User: How does an antibody cover a site where exposed hydrophobic side chains sit among charges of both signs? The target is a PemK/MazF family toxin from a Bacillaceae type II toxin-antitoxin system.

Target sequence: MEKESQISNNDSQNEKELPFLPIGTIVNARLEFKHIETGESIQSRPRPVLVLRDYGDGAVKIATITSRIEKKHVQEYGHLLEKSEEYGLKKKSAVLCTRFNIGVLAKENLSEPYAHVPFTEMKKILEKAEALNKKEHGLQIRLVSELER

Starting antibody Fv: VH: EVQLQESGPSLVKPSQTLSLTCSVTGDSITSYEWSWIRKFPGNKLEYMGYIIPGDHTYYHPSLKSRISITRDTSKNQYYLQLNSVTTEDTATYYCASDELNVWGAGTTVTVSS VL: DIVLTQSPATLSVTPGDSVSLSCRASQSVNWALHWYQQKSHESPRLLIKYIDMIVSGIPSRFSGSGSGTDFTLSINSVETEDFGMYFCQQSGIGPETFGGGTKLEIK

A model of the two together, with the target as the first chain:
Amino acid sequence: MEKESQISNNDSQNEKELPFLPIGTIVNARLEFKHIETGESIQSRPRPVLVLRDYGDGAVKIATITSRIEKKHVQEYGHLLEKSEEYGLKKKSAVLCTRFNIGVLAKENLSEPYAHVPFTEMKKILEKAEALNKKEHGLQIRLVSELER
Amino acid sequence: EVQLQESGPSLVKPSQTLSLTCSVTGDSITSYEWSWIRKFPGNKLEYMGYIIPGDHTYYHPSLKSRISITRDTSKNQYYLQLNSVTTEDTATYYCASDELNVWGAGTTVTVSS
Amino acid sequence: DIVLTQSPATLSVTPGDSVSLSCRASQSVNWALHWYQQKSHESPRLLIKYIDMIVSGIPSRFSGSGSGTDFTLSINSVETEDFGMYFCQQSGIGPETFGGGTKLEIK
């Protein structure tokens, strides 16, 4: 039989509740990947992610943000944040909109919010993600090798 | 095209467990959010809960003590269990995915002696 | 829970009339306010997502608007196939909730 949720029983371990994260919020996250061949978990350096939905039970849906906007797959599958600095990002960046780059994280793995994307731009991001999702049925976040150099 | 179909009993006695199945075709249930929603007599809708990748579940707080949503990826099905039903659980039950904007046709369940 | 209050409960109109249906949220839902139509013996049909984004395939006579806690579904020149129930729904703060519905009926 499954154990009762830690959220319901673990007030002593988690003294404060995690804040609600509105859609469009930017936070940093360490992303956890599984190596395709070995199955071994790999954790990224902290990187910006865009909140797509707060499920209200400690999980959030996010999309990856990258500053590697020169890459062809970013140009084709990403949404360029033309006003990145106004959104609190240090470099011109893009939101990766494929299902491969959209996933679910525990809220405890996220930093405090530091930026927001306006609703008018969020609509464009959501529309692109929906269009790409129809092309990429069944895809999930893929492992990204983290290299220490 | 993604299609969803509910199946299960149309009549359940009070105090029993209501068990429904949603069969999904056209895409894998390993992705996306998969929901159960019900419509009461009188046209009131209630979002009961959902299951997402990683088998995280979210349940409406009023149902949390007696609801369970699970999935079987090998059958491409997900399930609703609602324990200790009363006549107030009489409703049409829908499975749905908000992300895919698809709904099942619904199945009416009556809770009665 | 976020309470969505829809008004009026029933709206009787003649085809060709233009109408507005109101949805008021008990607190901000962070633009995650959606509109569904449900006709007799059918599953709900999404019309508008995120306040004003018309879903592909939905007639352009439907539109959404609003801000803060006050939202409106508008139907410009009601057609006979538009009669039925209309629900607002929020997905911005769990749990997701529906409004009580507005019945659009022929006068």

Expert: It has to bury the nonpolar surface while leaving each charge a partner or access to water. Every structure and outcome here is a computed view of that interface, with nothing measured in a lab. H: and L: mark the binder's heavy and light chains, target residues have no prefix, and numbering is sequential along each chain. Each variant is compared with the parent sequence, the best design so far.

User: What does L:W31→Y do in CDR-L1?

Expert: It is predicted to bind much better and becomes the parent sequence. Tryptophan lies against I23, F119 and M122, whereas tyrosine keeps only F119. Elsewhere, H:H56 gains a hydrogen bond to D57 and H:Y50 loses one to the Y55 backbone. The smaller ring may fit this hydrophobic patch more easily, though the contacts hardly explain so large a gain.

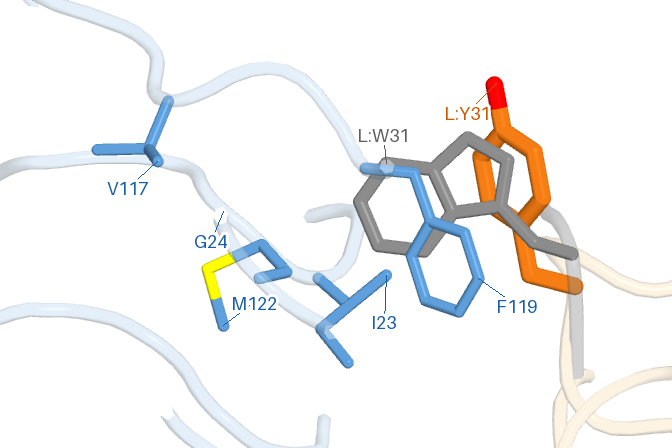
L:W31→Y near I23, F119 and M122, with the old side chain gray, the new one orange and target residues blue. These views use one predicted model apiece and draw its polar contacts as dashes; the description keeps to bonds found in a majority of the models.

User: And H:H56→F in CDR-H2?

Expert: Computed binding goes down. Histidine hydrogen-bonds to D57, which phenylalanine cannot do, and the new ring rests on A59 and A106 instead. In this setting, that nonpolar contact seems a poor exchange.

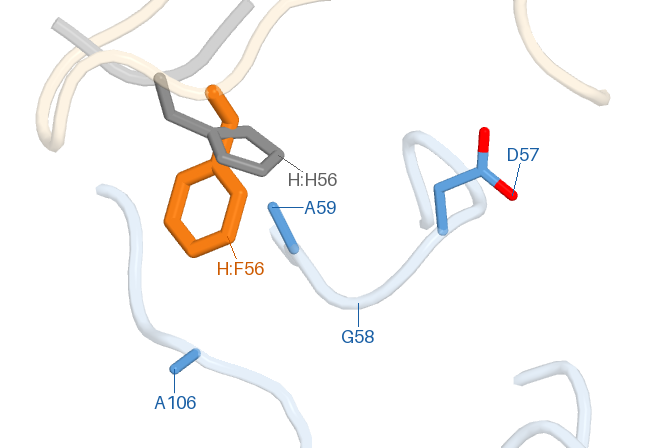
H:H56→F with D57, A59 and A106.

User: What about L:N30→M?

Expert: This variant is predicted to bind far worse. The CDR-L1 asparagine sits against F20 and P22. With methionine, the binder cannot be placed reliably, so there are no new contacts to interpret.

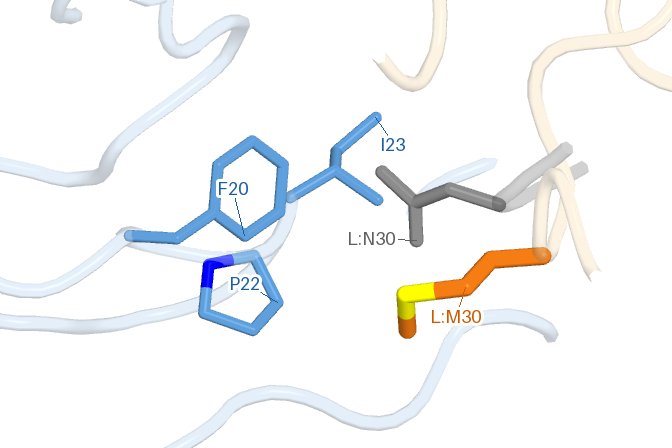
L:N30→M beside F20, P22 and I23.

User: How does L:G92→L fare in CDR-L3?

Expert: It is predicted to weaken binding. Glycine only grazes F20 and D54, while leucine packs against F20, and the bond from H:H56 to D57 disappears. Covering more of F20 is apparently not enough to help.

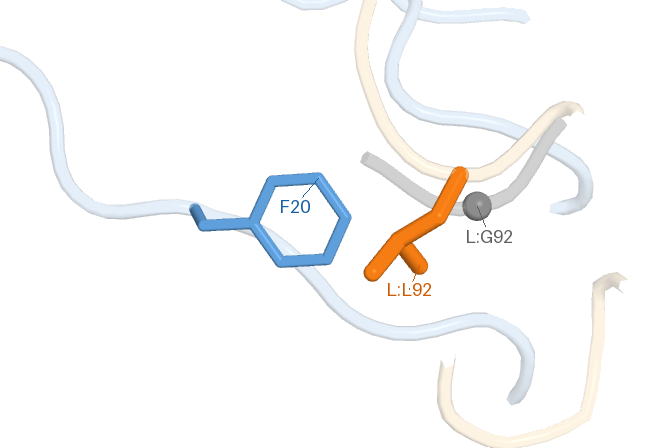
L:G92→L next to F20.

User: And L:G94→A in the same loop?

Expert: Computed binding goes up, and the edit is kept. Glycine has no consistent target contact, whereas alanine brushes R53 and Y55. Its methyl group may steady the loop. H:H56 loses its bond to D57 here too, so that bond looks dispensable.

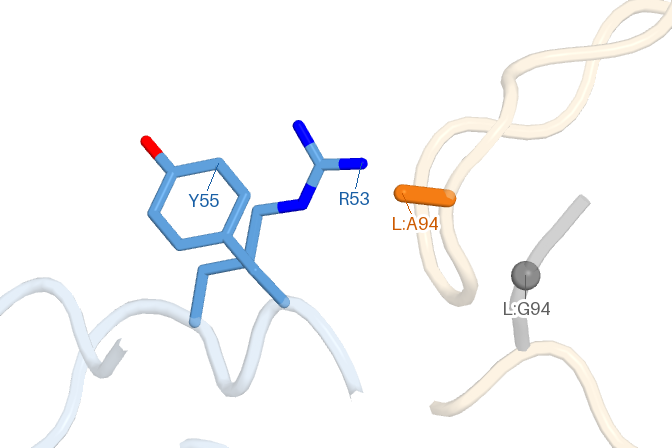
L:G94→A near R53 and Y55.

User: What happens with L:Y31→A?

Expert: Computed binding drops sharply. In the current parent sequence, tyrosine covers I23 and F119, and alanine yields no dependable bound arrangement. Taken with the tryptophan result, this suggests that the patch needs a substantial side chain, with tyrosine the best fit of those tried.

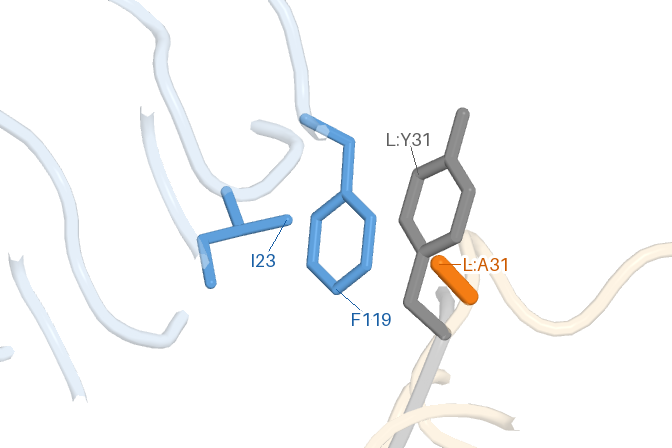
L:Y31→A with I23 and F119.

User: What does H:H56→F do now that L:A94 is present?

Expert: It is predicted to bind much worse. Histidine's faint contact with D57 gives way to phenylalanine packing against I7, A59 and A106. The binder shifts, and H:Y58 loses its Y55 packing and its hydrogen bond to D57. Accommodating the ring may disturb the surrounding loop.

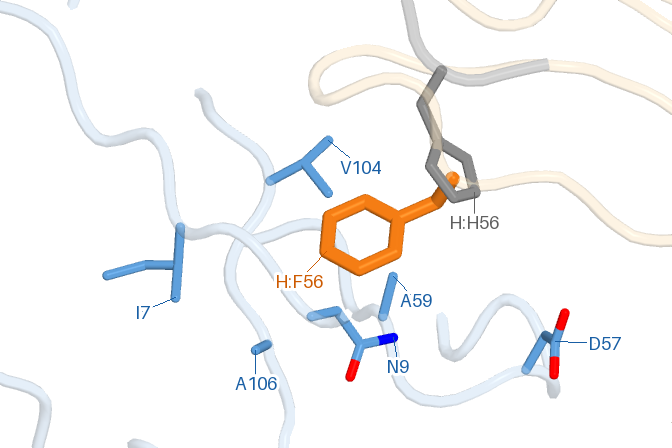
H:H56→F among I7, D57, A59 and A106.

User: How about H:I52→M/L:S91→I?

Expert: The pair is predicted to weaken binding greatly. In CDR-H2, methionine adds Y55 to the existing V104 contact. In CDR-L3, isoleucine leans on R53, replacing a backbone hydrogen bond from L:S91. The binder moves and H:Y58 loses the same interactions, but neither edit can be blamed alone.

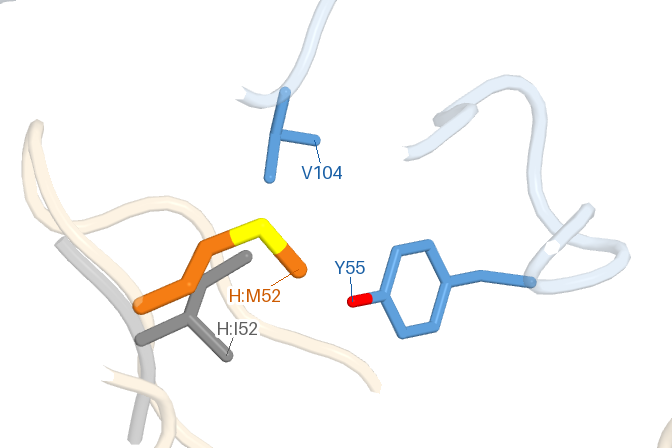
H:I52→M beside Y55 and V104.

User: And L:D52→E in CDR-L2?

Expert: Computed binding goes down steeply. Both acids form a salt bridge with K123, and the longer glutamate also reaches F119. The binder repositions, losing H:Y32 packing against N133, H:Y58 packing against Y55 and the H:Y58 bond to D57. An extra methylene may therefore have costs across the interface.

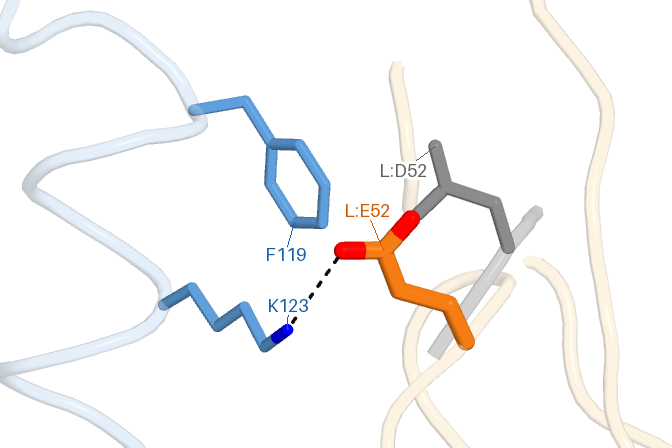
L:D52→E with F119 and K123.

User: What comes of H:I52→L/H:H56→F?

Expert: Predicted binding is about the same, so the parent sequence stays. Leucine keeps V104 and adds Y55, while phenylalanine trades a light touch on D57 for A59, V104 and A106 in a shifted complex. Since H:H56→F alone is very costly in this same parent sequence, leucine compensates, perhaps because its different branching accommodates the ring.

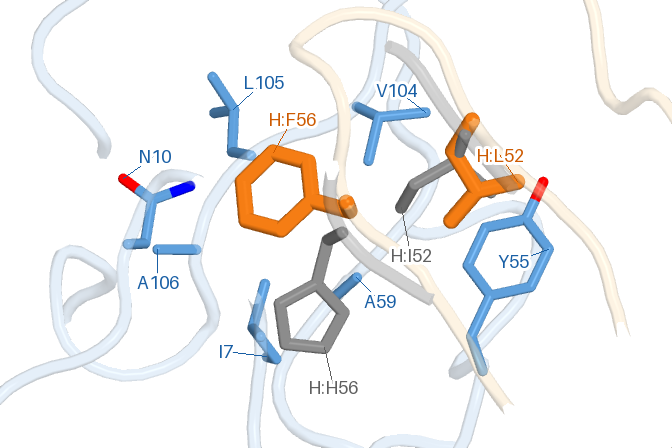
H:I52→L/H:H56→F near Y55, A59, V104 and A106, with the old binder laid onto the new pose.

User: What about H:G54→F in CDR-H2?

Expert: It is predicted to bind worse. Neither residue makes lasting contact with the target, yet H:Y32 loses its N133 packing and H:Y58 its bond to D57. The loop may depend on glycine's flexibility.

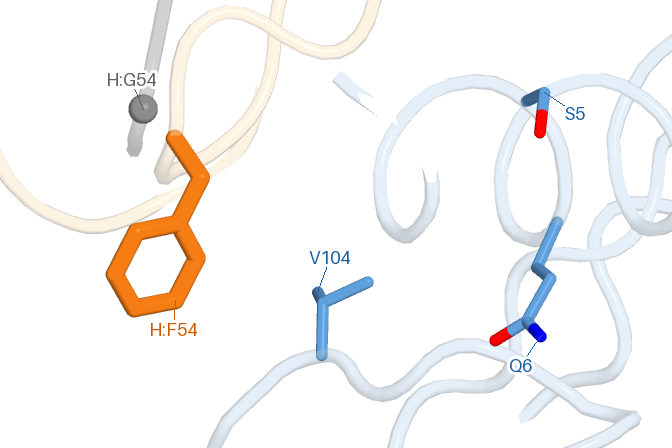
H:G54→F with S5, Q6 and V104.

User: And H:S31→E in CDR-H1?

Expert: Computed binding goes down. Like serine, glutamate only skims R99, so the added charge earns no salt bridge. The binder shifts, and the hydrogen bonds from H:Y58 to D57 and from L:S91 to R53 disappear, which may contribute.

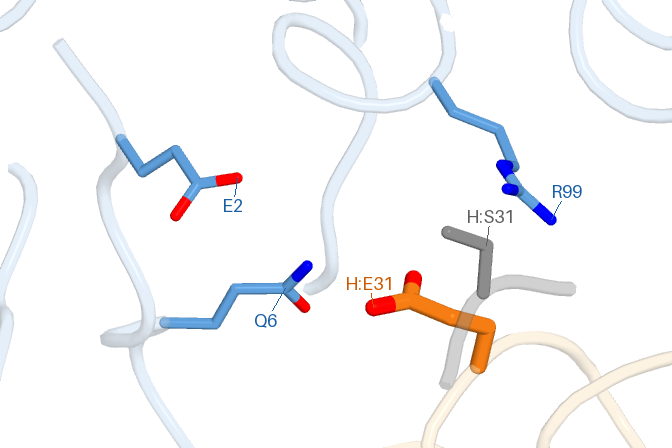
H:S31→E with E2, Q6 and R99.

User: What does H:L100→W do in CDR-H3?

Expert: The edit is predicted to weaken binding. Tryptophan retains leucine's N133 contact and extends to H137, but H:Y32 no longer packs against N133. The bulky ring may crowd its neighbours. H:D98 gains a salt bridge with R53, while H:Y58 and L:S91 again lose their hydrogen bonds.

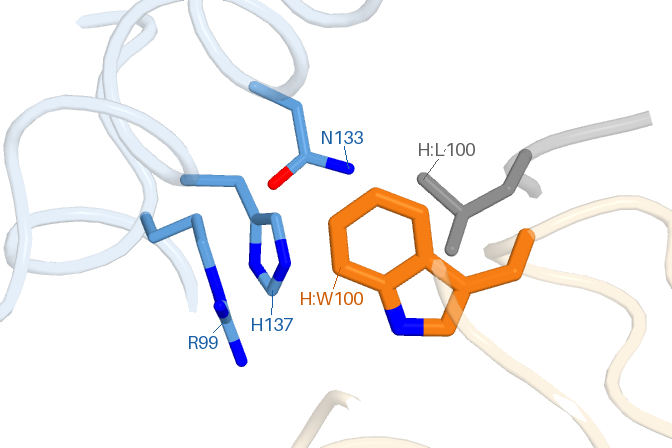
H:L100→W near R99, N133 and H137.

User: How does H:E33→N fare in CDR-H1?

Expert: It is predicted to strengthen binding and joins the parent sequence. Asparagine keeps glutamate's hydrogen bond to Y55 but gives up packing on that ring and a salt bridge with R53. Those losses do not explain the gain. Possibly, with other binder acids near R53, a neutral amide eases repulsion or costs less to bury.

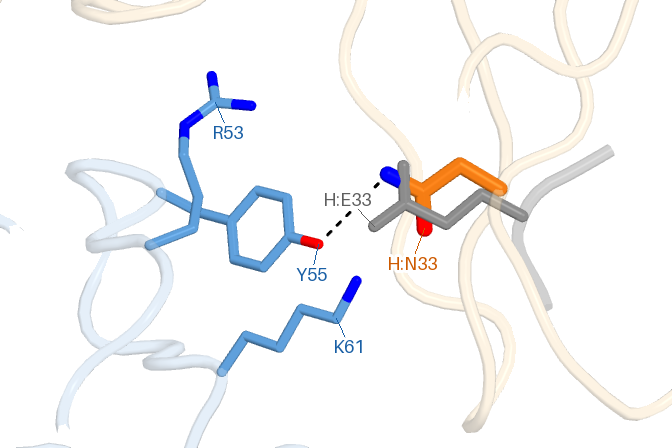
H:E33→N with R53, Y55 and K61.

User: And H:Y58→S/L:I93→R?

Expert: Computed binding goes up, and both edits carry forward. In CDR-H2, serine surrenders tyrosine's hold on Y55 and D57, just grazing Y55. In CDR-L3, arginine lies against F20 as isoleucine does. The binder resettles: H:T57 gains a backbone hydrogen bond to D57, H:H56 meets A59 and H:Y32 bonds to R99, while H:N33 loses its bond to Y55. The new fit may account for the gain, but neither edit is isolated.

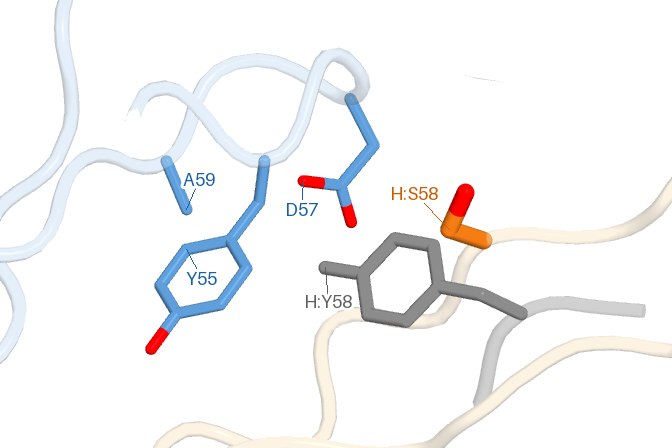
H:Y58→S near Y55, D57 and A59.

User: What about L:Y50→F in CDR-L2?

Expert: Computed binding is essentially unchanged, and tyrosine stays. Both rings cover F119 and L126, suggesting that the hydroxyl contributes little.

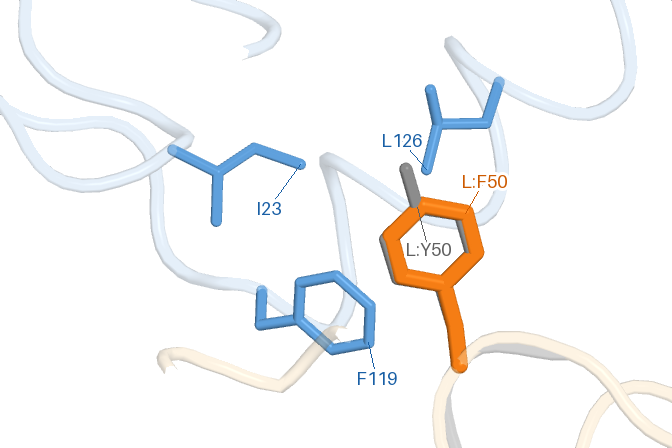
L:Y50→F with I23, F119 and L126.

User: And L:D52→E/L:G92→Y?

Expert: This variant is predicted to bind about as well as the parent sequence and is not adopted. Glutamate keeps the K123 salt bridge and adds F119. Tyrosine spreads over F20, P22 and I23, where glycine only brushes F20, while H:G26 and H:T57 lose backbone hydrogen bonds to H137 and D57, respectively. Tyrosine might offset a cost of glutamate, but the parent sequence differs from that of the lone L:D52→E, so this is uncertain.

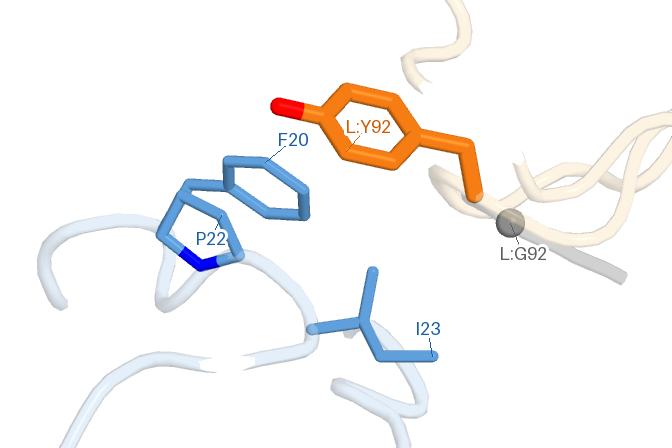
L:G92→Y beside F20, P22 and I23.

User: Which design comes out best overall?

Expert: The one carrying H:E33→N/H:Y58→S/L:W31→Y/L:I93→R/L:G94→A, which is predicted to bind far better than the start and has a confidently modelled interface.

Its sequence: VH: EVQLQESGPSLVKPSQTLSLTCSVTGDSITSYNWSWIRKFPGNKLEYMGYIIPGDHTSYHPSLKSRISITRDTSKNQYYLQLNSVTTEDTATYYCASDELNVWGAGTTVTVSS VL: DIVLTQSPATLSVTPGDSVSLSCRASQSVNYALHWYQQKSHESPRLLIKYIDMIVSGIPSRFSGSGSGTDFTLSINSVETEDFGMYFCQQSGRAPETFGGGTKLEIK

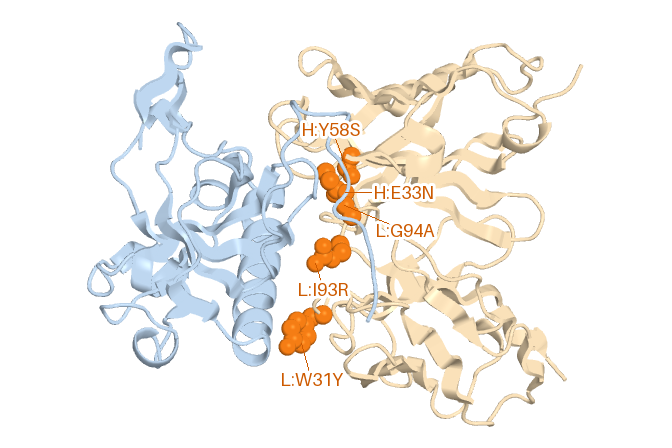
The whole final complex, with the target pale blue, the binder pale orange and side chains that differ from the start as orange spheres.

User: So what does this target want from a binder?

Expert: The predictions favor medium-sized aromatic rings around F119: tyrosine at L:31, and tyrosine or phenylalanine at L:50, which also covers L126. Nearby, L:N30 and L:R93 rest on F20. The heavy chain covers Y55 with H:Y50 and H:I52, while H:Y32 hydrogen-bonds to R99 and N133.

The favored design also matches the charges. H:D98, H:E99 and L:E96 meet R53, H:E99 reaches K61, H:D27 pairs with R99, L:D52 with K123, and L:K49 with E130. Even so, the predictions prefer neutral asparagine to another acid at H:33. They also favor alanine at L:94, and serine at H:58 together with arginine at L:93.

They disfavor cutting L:31 down to alanine, methionine at L:30, glutamate at H:31, leucine at L:92, and bulky rings at H:54 or H:100. Phenylalanine at H:56 and glutamate at L:52 are costly alone and merely neutral in the pairs tried, so extra local contact needs weighing against what the rest of the interface loses.